# Mutations in a Minibinder Against a Bacterial CBS Domain-Containing Protein

The binder covers a largely helical surface of the target, a CBS domain-containing protein from bacteria. Target Tyr124, Ala127, Leu131, Leu156 and Ile159 give this surface a greasy character. Around them lie polar features: the positive charge of target Arg152, the acid of target Asp122, and exposed backbone near target Tyr125 and His132. The sequence shown may be one domain of a longer protein.

Target sequence: MLQRTSDLRSPLAARAGAPRSASPPPPSHGADMYKLPTVRQFMDRFVDTVPPDMDVLDAVDYLLAKRVTGVPVVTAPGEMVGILTETDCLKLLAKGADHDMPRGKVSDFMTVEIETIPSKMDIYYAAGIFLHANFRRLPVVDDGKLVGVITRFDILRAISGGLGRG

The starting binder is a 73-residue helical minibinder. Its Phe43 sits among target Ile123, Tyr124, Ala127 and Ile159, its Phe62 lies against target Tyr125, Gly128, Ile129 and His132, and its Glu17 forms a salt bridge with target Arg152.

Starting binder: QSILQKRAKEAKKVFNEMIEDIDENPELSDEQKEKLKKKLKDFFKFMEENKEEFEEKYGEDFFTDEMFEEILQ

The two are predicted to dock like this:
Amino acid sequence: MLQRTSDLRSPLAARAGAPRSASPPPPSHGADMYKLPTVRQFMDRFVDTVPPDMDVLDAVDYLLAKRVTGVPVVTAPGEMVGILTETDCLKLLAKGADHDMPRGKVSDFMTVEIETIPSKMDIYYAAGIFLHANFRRLPVVDDGKLVGVITRFDILRAISGGLGRG
Amino acid sequence: QSILQKRAKEAKKVFNEMIEDIDENPELSDEQKEKLKKKLKDFFKFMEENKEEFEEKYGEDFFTDEMFEEILQ
Repeated sequence: MLQRTSDLRSPLAARAGAPRSASPPPPSHGADMYKLPTVRQFMDRFVDTVPPDMDVLDAVDYLLAKRVTGVPVVTAPGEMVGILTETDCLKLLAKGADHDMPRGKVSDFMTVEIETIPSKMDIYYAAGIFLHANFRRLPVVDDGKLVGVITRFDILRAISGGLGRG
Repeated sequence: QSILQKRAKEAKKVFNEMIEDIDENPELSDEQKEKLKKKLKDFFKFMEENKEEFEEKYGEDFFTDEMFEEILQ
């Protein structure tokens, strides 16, 4: 059974007010760095995940149906333990074309060395991370637990929040 | 010809993809597209102007002069 991540919502997200729609104020030097907009304000808290003990072929079907390049692998308590990537799925399917399909659990095939960011990271620095690597989505992880996902479109929405005059 | 130049070119490539995402958005008028592109450049100009503060908070070598030269030229 595939699991949505609604029960992974951060207590900080529940505490945060509505996302700010106004343009971020121009930051000033020093103390104002603590007032920059954060990943938490723009991340999507509603993240599709798969458990590590799920049958891997069922997880491949799920990932393909969702049309994503990877799906976070999350335990029942909410700990992020890996990501099942499109590349992982392609390798599995390629083996099946010539041989019996490999069997096993998501945890046997997933990528365990993953890039994540904390929810308190400012949006400027997060944008820089997207520039250094060709990520479409980055998992947001606080204290080992998945709390959301942020995309390049979320960065653009953060910037666009003040598309009004001025 | 350095690792820094390769990283700067990759950053430029991703920046250009973000520009394309703006241009291809059917819900934005031409005026809105231009304003958003300007805001995107101003966003990274702010990062350049405050590079030392970001490096102190997050670590050196993440935002390089080569990166900013490529995307803000």

Structures and binding effects alike are computed; they are plausible, but none has been measured. Each mutant is built on the running best, which at first is the starting binder.

## 1. Val14Asn/Phe54Gln/Ile71Met

Under Val14Asn/Phe54Gln/Ile71Met, binding to the target is predicted to be far worse, so the starting binder remains the running best. Before mutation, helix 1 Val14 packs against target Leu131 and Arg152, helix 3 Phe54 fills a space beside target Met33, Leu36 and Tyr124, and helix 4 Ile71 grazes target Leu131. The mutant has no reliable predicted bound arrangement. Placing polar amides at two greasy contacts probably contributes, but the three effects cannot be separated.

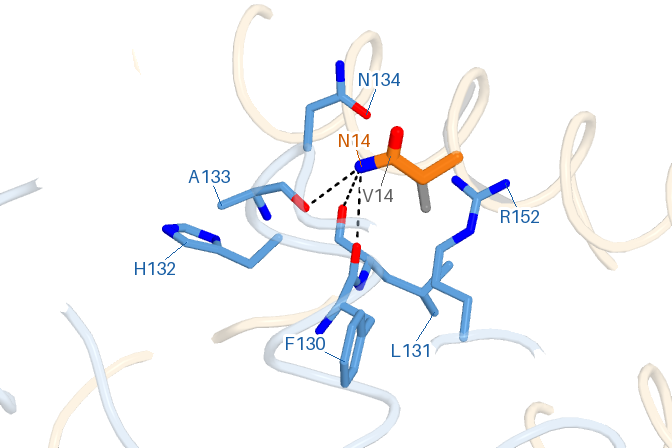
Close-up of Val14Asn with target Leu131, His132 and Arg152 among the residues drawn; the old side chain is gray, the new one orange and the target blue. Dashes in these pictures mark polar contacts in a single prediction; the text counts only contacts that most of the models share.

## 2. Glu70Leu

Note re Glu70Leu: it is predicted to leave affinity for the target about as it was, and the mutation is not carried forward. Glu70 sits on helix 4 without a steady target contact, and Leu70 finds none either. Swapping a charged side chain for a greasy one probably matters little here because the position does not meet the target.

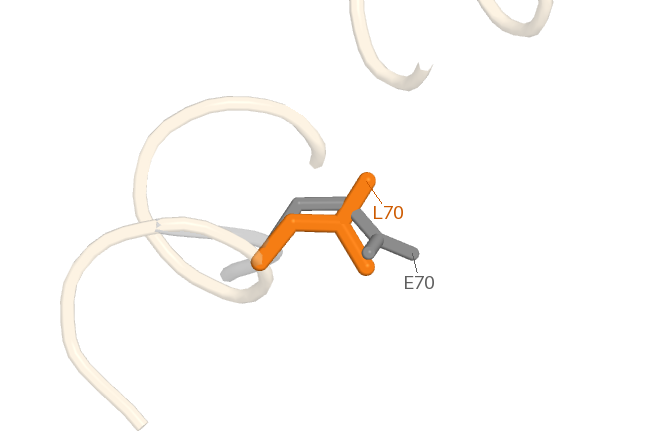
Close-up of Glu70Leu, with no target residue close enough to be drawn.

## 3. Glu31Lys

Probably, Glu31Lys leaves the binder holding the target about as tightly as before, according to the prediction; the running best is unchanged. Position 31, on helix 2, lacks a steady target contact with either side chain. Even a full reversal of charge has little expected effect, which suggests that the site is too remote to matter much.

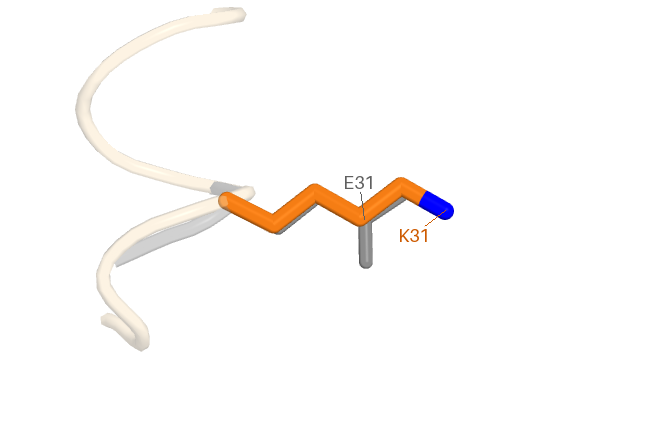
Close-up of Glu31Lys, with no target residue close enough to be drawn.

## 4. Phe46Met

Phe46Met in the binder, when compared with the running best, produces looser predicted binding, and Phe46 is kept. On helix 2, Phe46 packs against target Leu36 and Tyr124; Met46 keeps only the Tyr124 contact. The pose also shifts: binder Phe44 loses target Ala127, Phe54 loses target Leu36, and Tyr58 loses target Met121. Methionine is greasy but lacks an aromatic ring, so it probably fills this space less well.

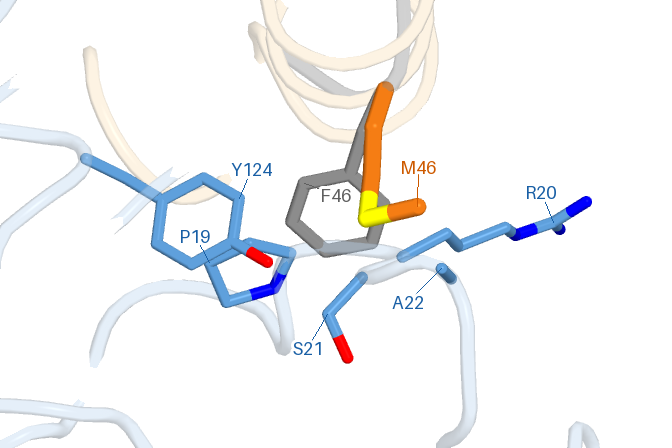
Close-up of Phe46Met, with target Tyr124 and Pro19 among the residues drawn.

## 5. Lys39Tyr/Phe43Ile

Here is the call for Lys39Tyr/Phe43Ile: predicted binding is sharply down, and neither mutation is carried forward. Both positions are on helix 2. Lys39 only brushes target Ile159, whereas Phe43 packs against target Ile123, Tyr124, Ala127 and Ile159. No dependable bound pose emerges for the mutant. Isoleucine is smaller than phenylalanine and has no ring, a likely handicap at so broad a contact, though this pair alone does not isolate it.

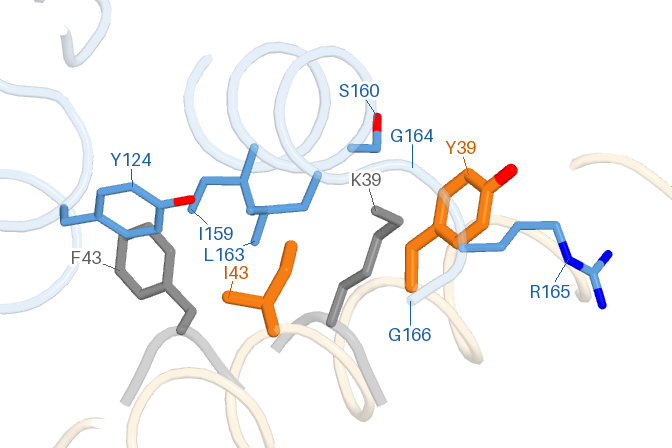
Close-up of Lys39Tyr/Phe43Ile, with target Tyr124, Ile159 and Ser160 among the residues drawn.

## 6. Glu17Pro/Phe43Tyr

Under Glu17Pro/Phe43Tyr, binding to the target is predicted to be far worse, and the starting binder stays in place. Glu17, on helix 1, begins in a salt bridge with target Arg152; Phe43 begins in its greasy pocket on the target. The model offers no trustworthy placement for either replacement. Proline removes the charge and tends to disrupt helices, a probable cause of harm, but the tyrosine may contribute too.

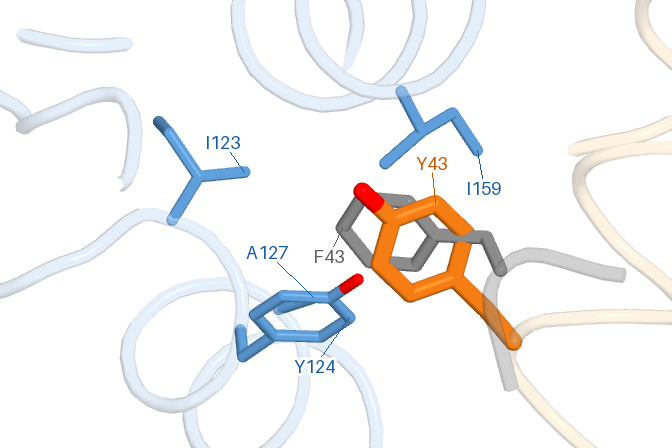
Close-up of Phe43Tyr, with target Ile123, Tyr124, Ala127 and Ile159 drawn.

## 7. Lys39Tyr

Note re Lys39Tyr: it is predicted to weaken affinity for the target, so Lys39 is retained. This is one half of the earlier Lys39Tyr/Phe43Ile pair, now tested alone. The lysine's slight touch on target Ile159 gives way to tyrosine packing against target Ser160. The listed contacts do not explain the loss. The bound pose does survive here, which suggests that Phe43Ile added substantially to the pair's failure.

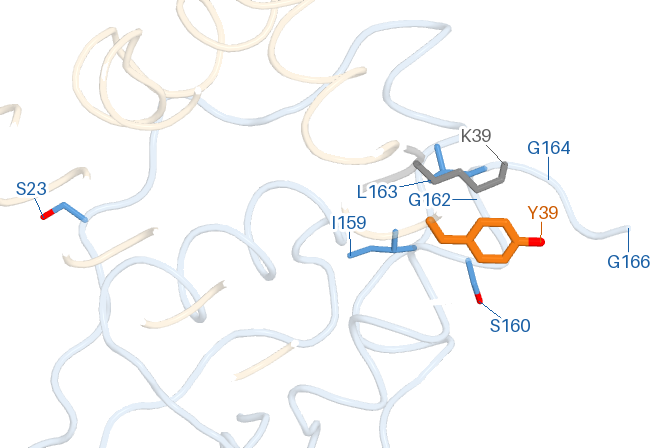
Close-up of Lys39Tyr, with target Ile159, Ser160 and Leu163 among the residues drawn.

## 8. Glu10Gln/Glu17Met/Lys57Leu

Probably, Glu10Gln/Glu17Met/Lys57Leu leaves the binder holding the target more tightly, by prediction, and the triple mutant becomes the running best. On helix 1, residue 10 goes from grazing target Leu131 to light touches across target Leu131 to Asn134. Met17 gives up the salt bridge with target Arg152 but still packs against that residue. On helix 3, Leu57 packs against target Met33, which Lys57 only grazed. Added greasy contact may outweigh the lost charge pair, but the individual contributions are unresolved.

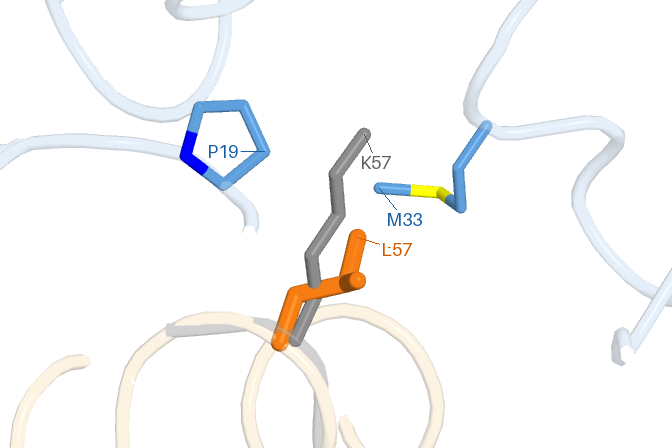
Close-up of Lys57Leu, with target Pro19 and Met33 drawn.

## 9. Val14Trp/Phe46Ile/Leu57Ile

Val14Trp/Phe46Ile/Leu57Ile in the binder, when compared with the running best, produces much looser predicted binding; all three changes are dropped. Val14 had been packing against target Leu131, Phe46 against target Leu36 and Tyr124, and Leu57 against target Met33. None of the replacements has a confidently modelled position. Tryptophan is probably too bulky for the space filled by valine, while isoleucine removes the ring at position 46; the blame cannot be divided.

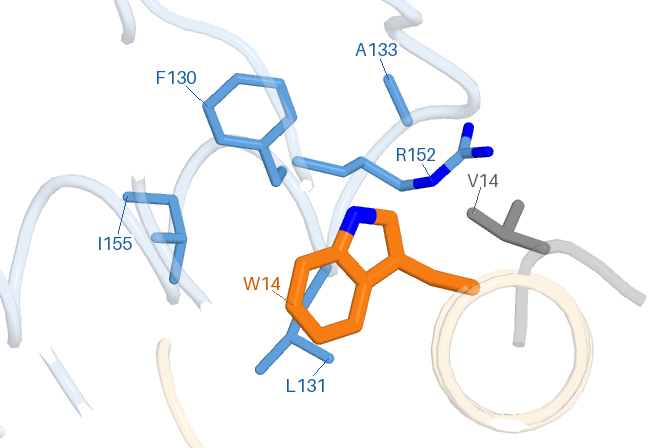
Close-up of Val14Trp, with target Phe130, Leu131 and Arg152 among the residues drawn.

## 10. Ala11Arg/Phe46Met

Here is the call for Ala11Arg/Phe46Met: predicted binding is steeply down, and the running best stands. Small Ala11, on helix 1, lightly touches target Leu131, while Phe46 has its usual contacts with target Leu36 and Tyr124. The bound pose is no longer predicted with confidence. Phe46Met was also unfavorable alone in the starting binder, though less severely, so the large, charged arginine probably adds to the damage.

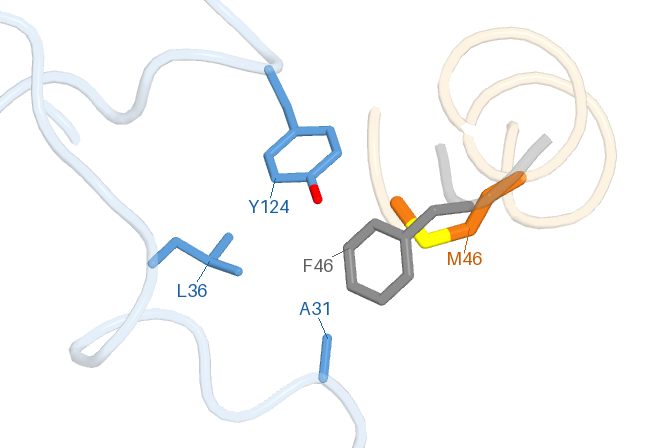
Close-up of Phe46Met, with target Ala31, Leu36 and Tyr124 drawn.

## 11. Gln10Asn/Leu40Met

Under Gln10Asn/Leu40Met, binding to the target is predicted to be worse, so Gln10 and Leu40 remain. Asn10 hydrogen-bonds to the backbone of target Leu131 and His132, where Gln10 made only light touches. On helix 2, Met40 keeps target Leu156 and adds target Ile159. These local gains do not explain the result. The pose shifts, however, and binder Leu57 loses target Met33, a possible part of the cost.

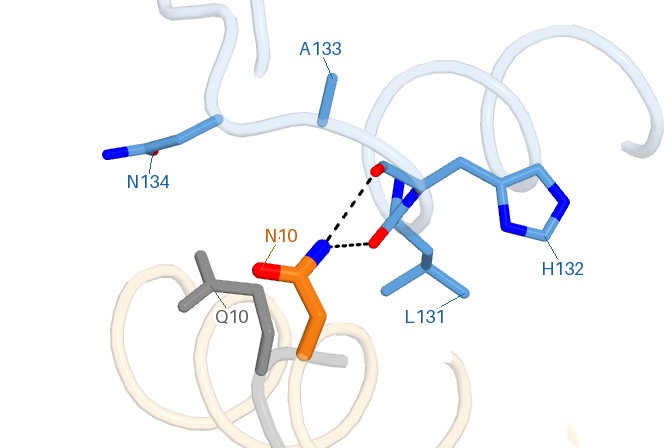
Close-up of Gln10Asn, with target Leu131, His132, Ala133 and Asn134 drawn.

## 12. Arg7Ile/Glu60Pro

Note re Arg7Ile/Glu60Pro: the pair is predicted to improve affinity for the target, and both mutations enter the running best. Arg7, on helix 1, has no steady target contact; Ile7 lightly touches target His132. Loop residue 60 meets no target residue before or after. As the pose shifts, binder Tyr58 gains target Tyr124, but Phe44 loses target Ala127 and Phe54 loses target Met33 and Leu36. The contacts therefore leave the improvement largely unexplained.

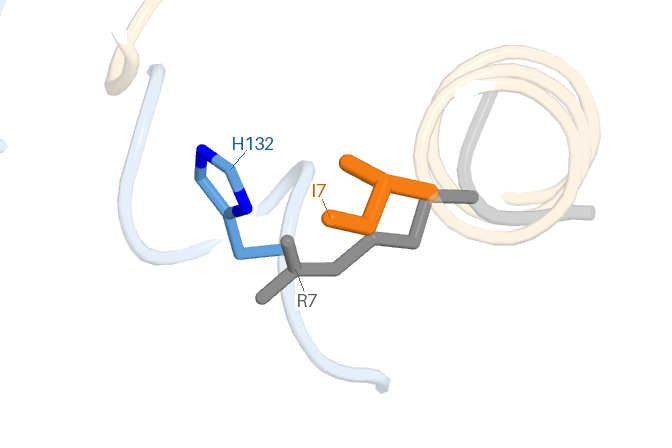
Close-up of Arg7Ile, with target His132 drawn.

## 13. Asp21Glu/Leu36Lys/Met67Arg

Probably, Asp21Glu/Leu36Lys/Met67Arg leaves the binder holding the target far less tightly, on the model's estimate, and none is carried forward. In the running best, helix 1 Asp21 forms a salt bridge with target Arg152, helix 2 Leu36 packs against target Ser160, and helix 4 Met67 packs against target Leu131 and His132. The mutant lacks a credible bound pose. Two positive charges replacing greasy side chains are a likely burden, but the triple mutant does not identify the main culprit.

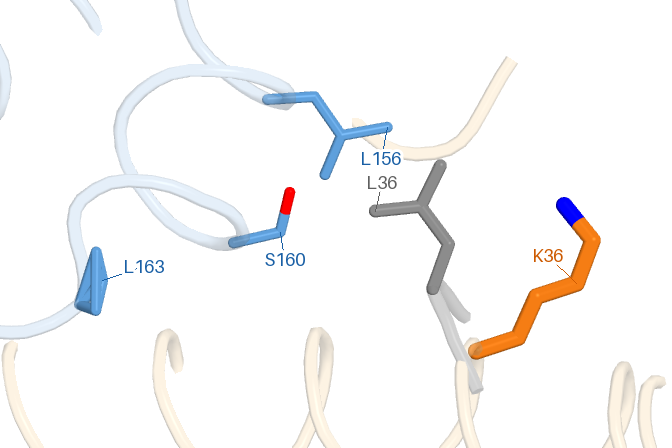
Close-up of Leu36Lys, with target Leu156, Ser160 and Leu163 drawn.

## 14. Phe62Arg/Ile71Val

Phe62Arg/Ile71Val in the binder, when compared with the running best, produces far looser predicted binding, and both original residues stay. Loop residue Phe62 packs among target Tyr125, Gly128, Ile129 and His132, while its backbone hydrogen-bonds to target His132. Ile71, on helix 4, packs against target Leu131. Neither new side chain can be placed with confidence. Replacing an aromatic ring with a charged chain in a greasy site is the more drastic change and probably the costlier one.

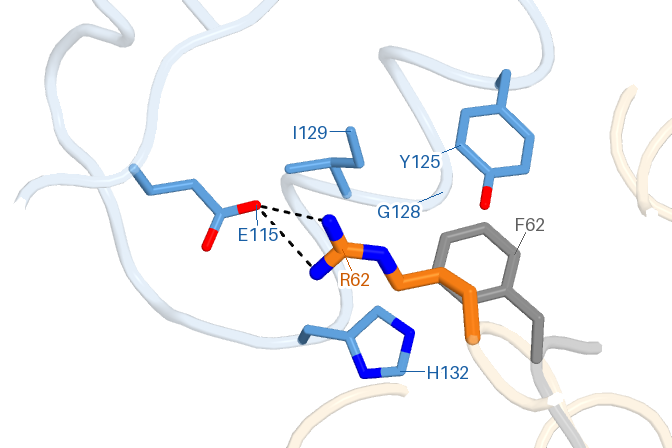
Close-up of Phe62Arg, with target Tyr125, Gly128, Ile129 and His132 among the residues drawn.

## 15. Glu53Phe

Here is the call for Glu53Phe: predicted binding is up, and the mutation joins the running best. In that design, helix 3 Glu53 has no steady target contact. Phe53 packs against target Met33, Tyr34 and Leu36, and nearby binder Tyr58 gains a hydrogen bond to the backbone of target Tyr125. A greasy ring probably suits this patch better than a charged acid, and here the gain belongs to a single mutation.

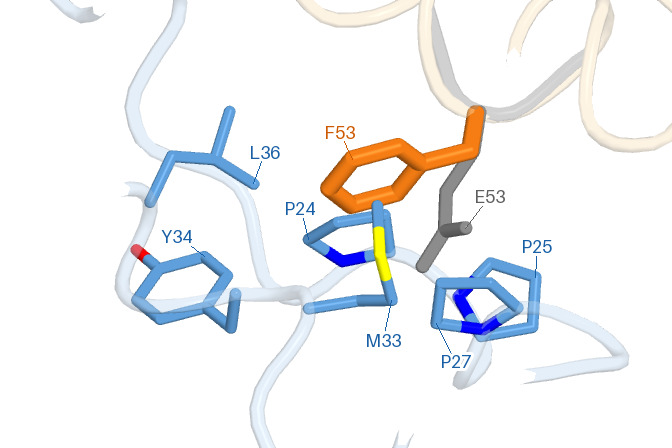
Close-up of Glu53Phe, with target Pro24, Met33, Tyr34 and Leu36 among the residues drawn.

## 16. Lys6Gln/Asn25Met/Phe63Tyr

Under Lys6Gln/Asn25Met/Phe63Tyr, binding to the target is predicted to be better, and all three mutations are carried forward. Helix 1 residue 6 has no steady target contact in either form. In a loop, Asn25 only grazes target Phe153, whereas Met25 packs against target Phe153 and Leu156. Phe63 packs against target Tyr124 and Gly128; Tyr63 hydrogen-bonds to the backbone of both and packs against target Gly128 and Leu131. Greasy contact at 25 and the added hydroxyl at 63 probably help, though their shares are unknown.

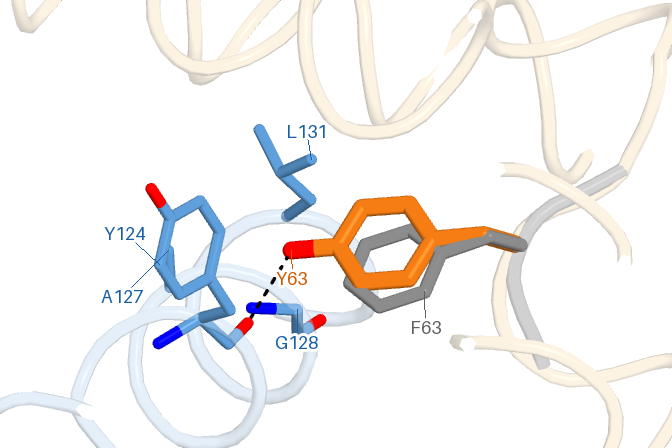
Close-up of Phe63Tyr, with target Tyr124, Ala127, Gly128 and Leu131 drawn.

## Overall best design

The last mutant is the overall best, with a large predicted improvement over the starting binder. It combines Lys6Gln, Arg7Ile, Glu10Gln, Glu17Met, Asn25Met, Glu53Phe, Lys57Leu, Glu60Pro and Phe63Tyr. In its final pose, binder Phe53 packs against target Pro24 and Pro25.

Final binder: QSILQQIAKQAKKVFNMMIEDIDEMPELSDEQKEKLKKKLKDFFKFMEENKEFFEELYGPDFYTDEMFEEILQ

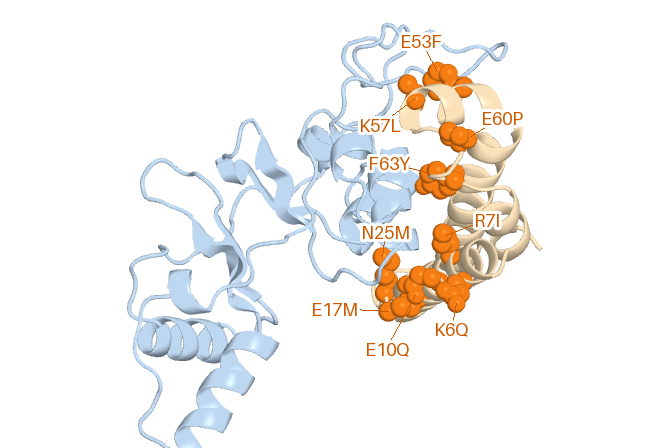
The whole final complex, with the target in pale blue, the binder in pale orange and the side chains that differ from the start as orange spheres.

## What this target wants from a binder

The predictions favor a greasy, partly aromatic core. Phe43 and Phe46 on helix 2 face target Tyr124 and its neighbors. Phe46Met is unfavorable even alone; changes at 43 fail only in combinations, so the case there is strong but less direct. Phe62 also appears best left aromatic, and Leu36 and Met67 greasy, with the same caution about combined mutations.

At position 14, a medium-sized greasy side chain is the safest choice: asparagine and tryptophan both appear in failed combinations. On helix 3, phenylalanine at 53 is directly supported, while leucine at 57 belongs to a favorable set.

Polar groups earn their place where they have a partner. Asp21 pairs with target Arg152, Tyr58 bonds to target Asp122 and the backbone of target Tyr125, and Tyr63 reaches target backbone. Lys39 is better kept than changed to tyrosine. Position 17 tolerates methionine in a favorable set, so its original salt bridge does not seem essential.

The predictions advise against placing charged or amide side chains in the greasy core, or proline within helix 1. Positions 31 and 70, away from the target, offer little to gain from the changes tried.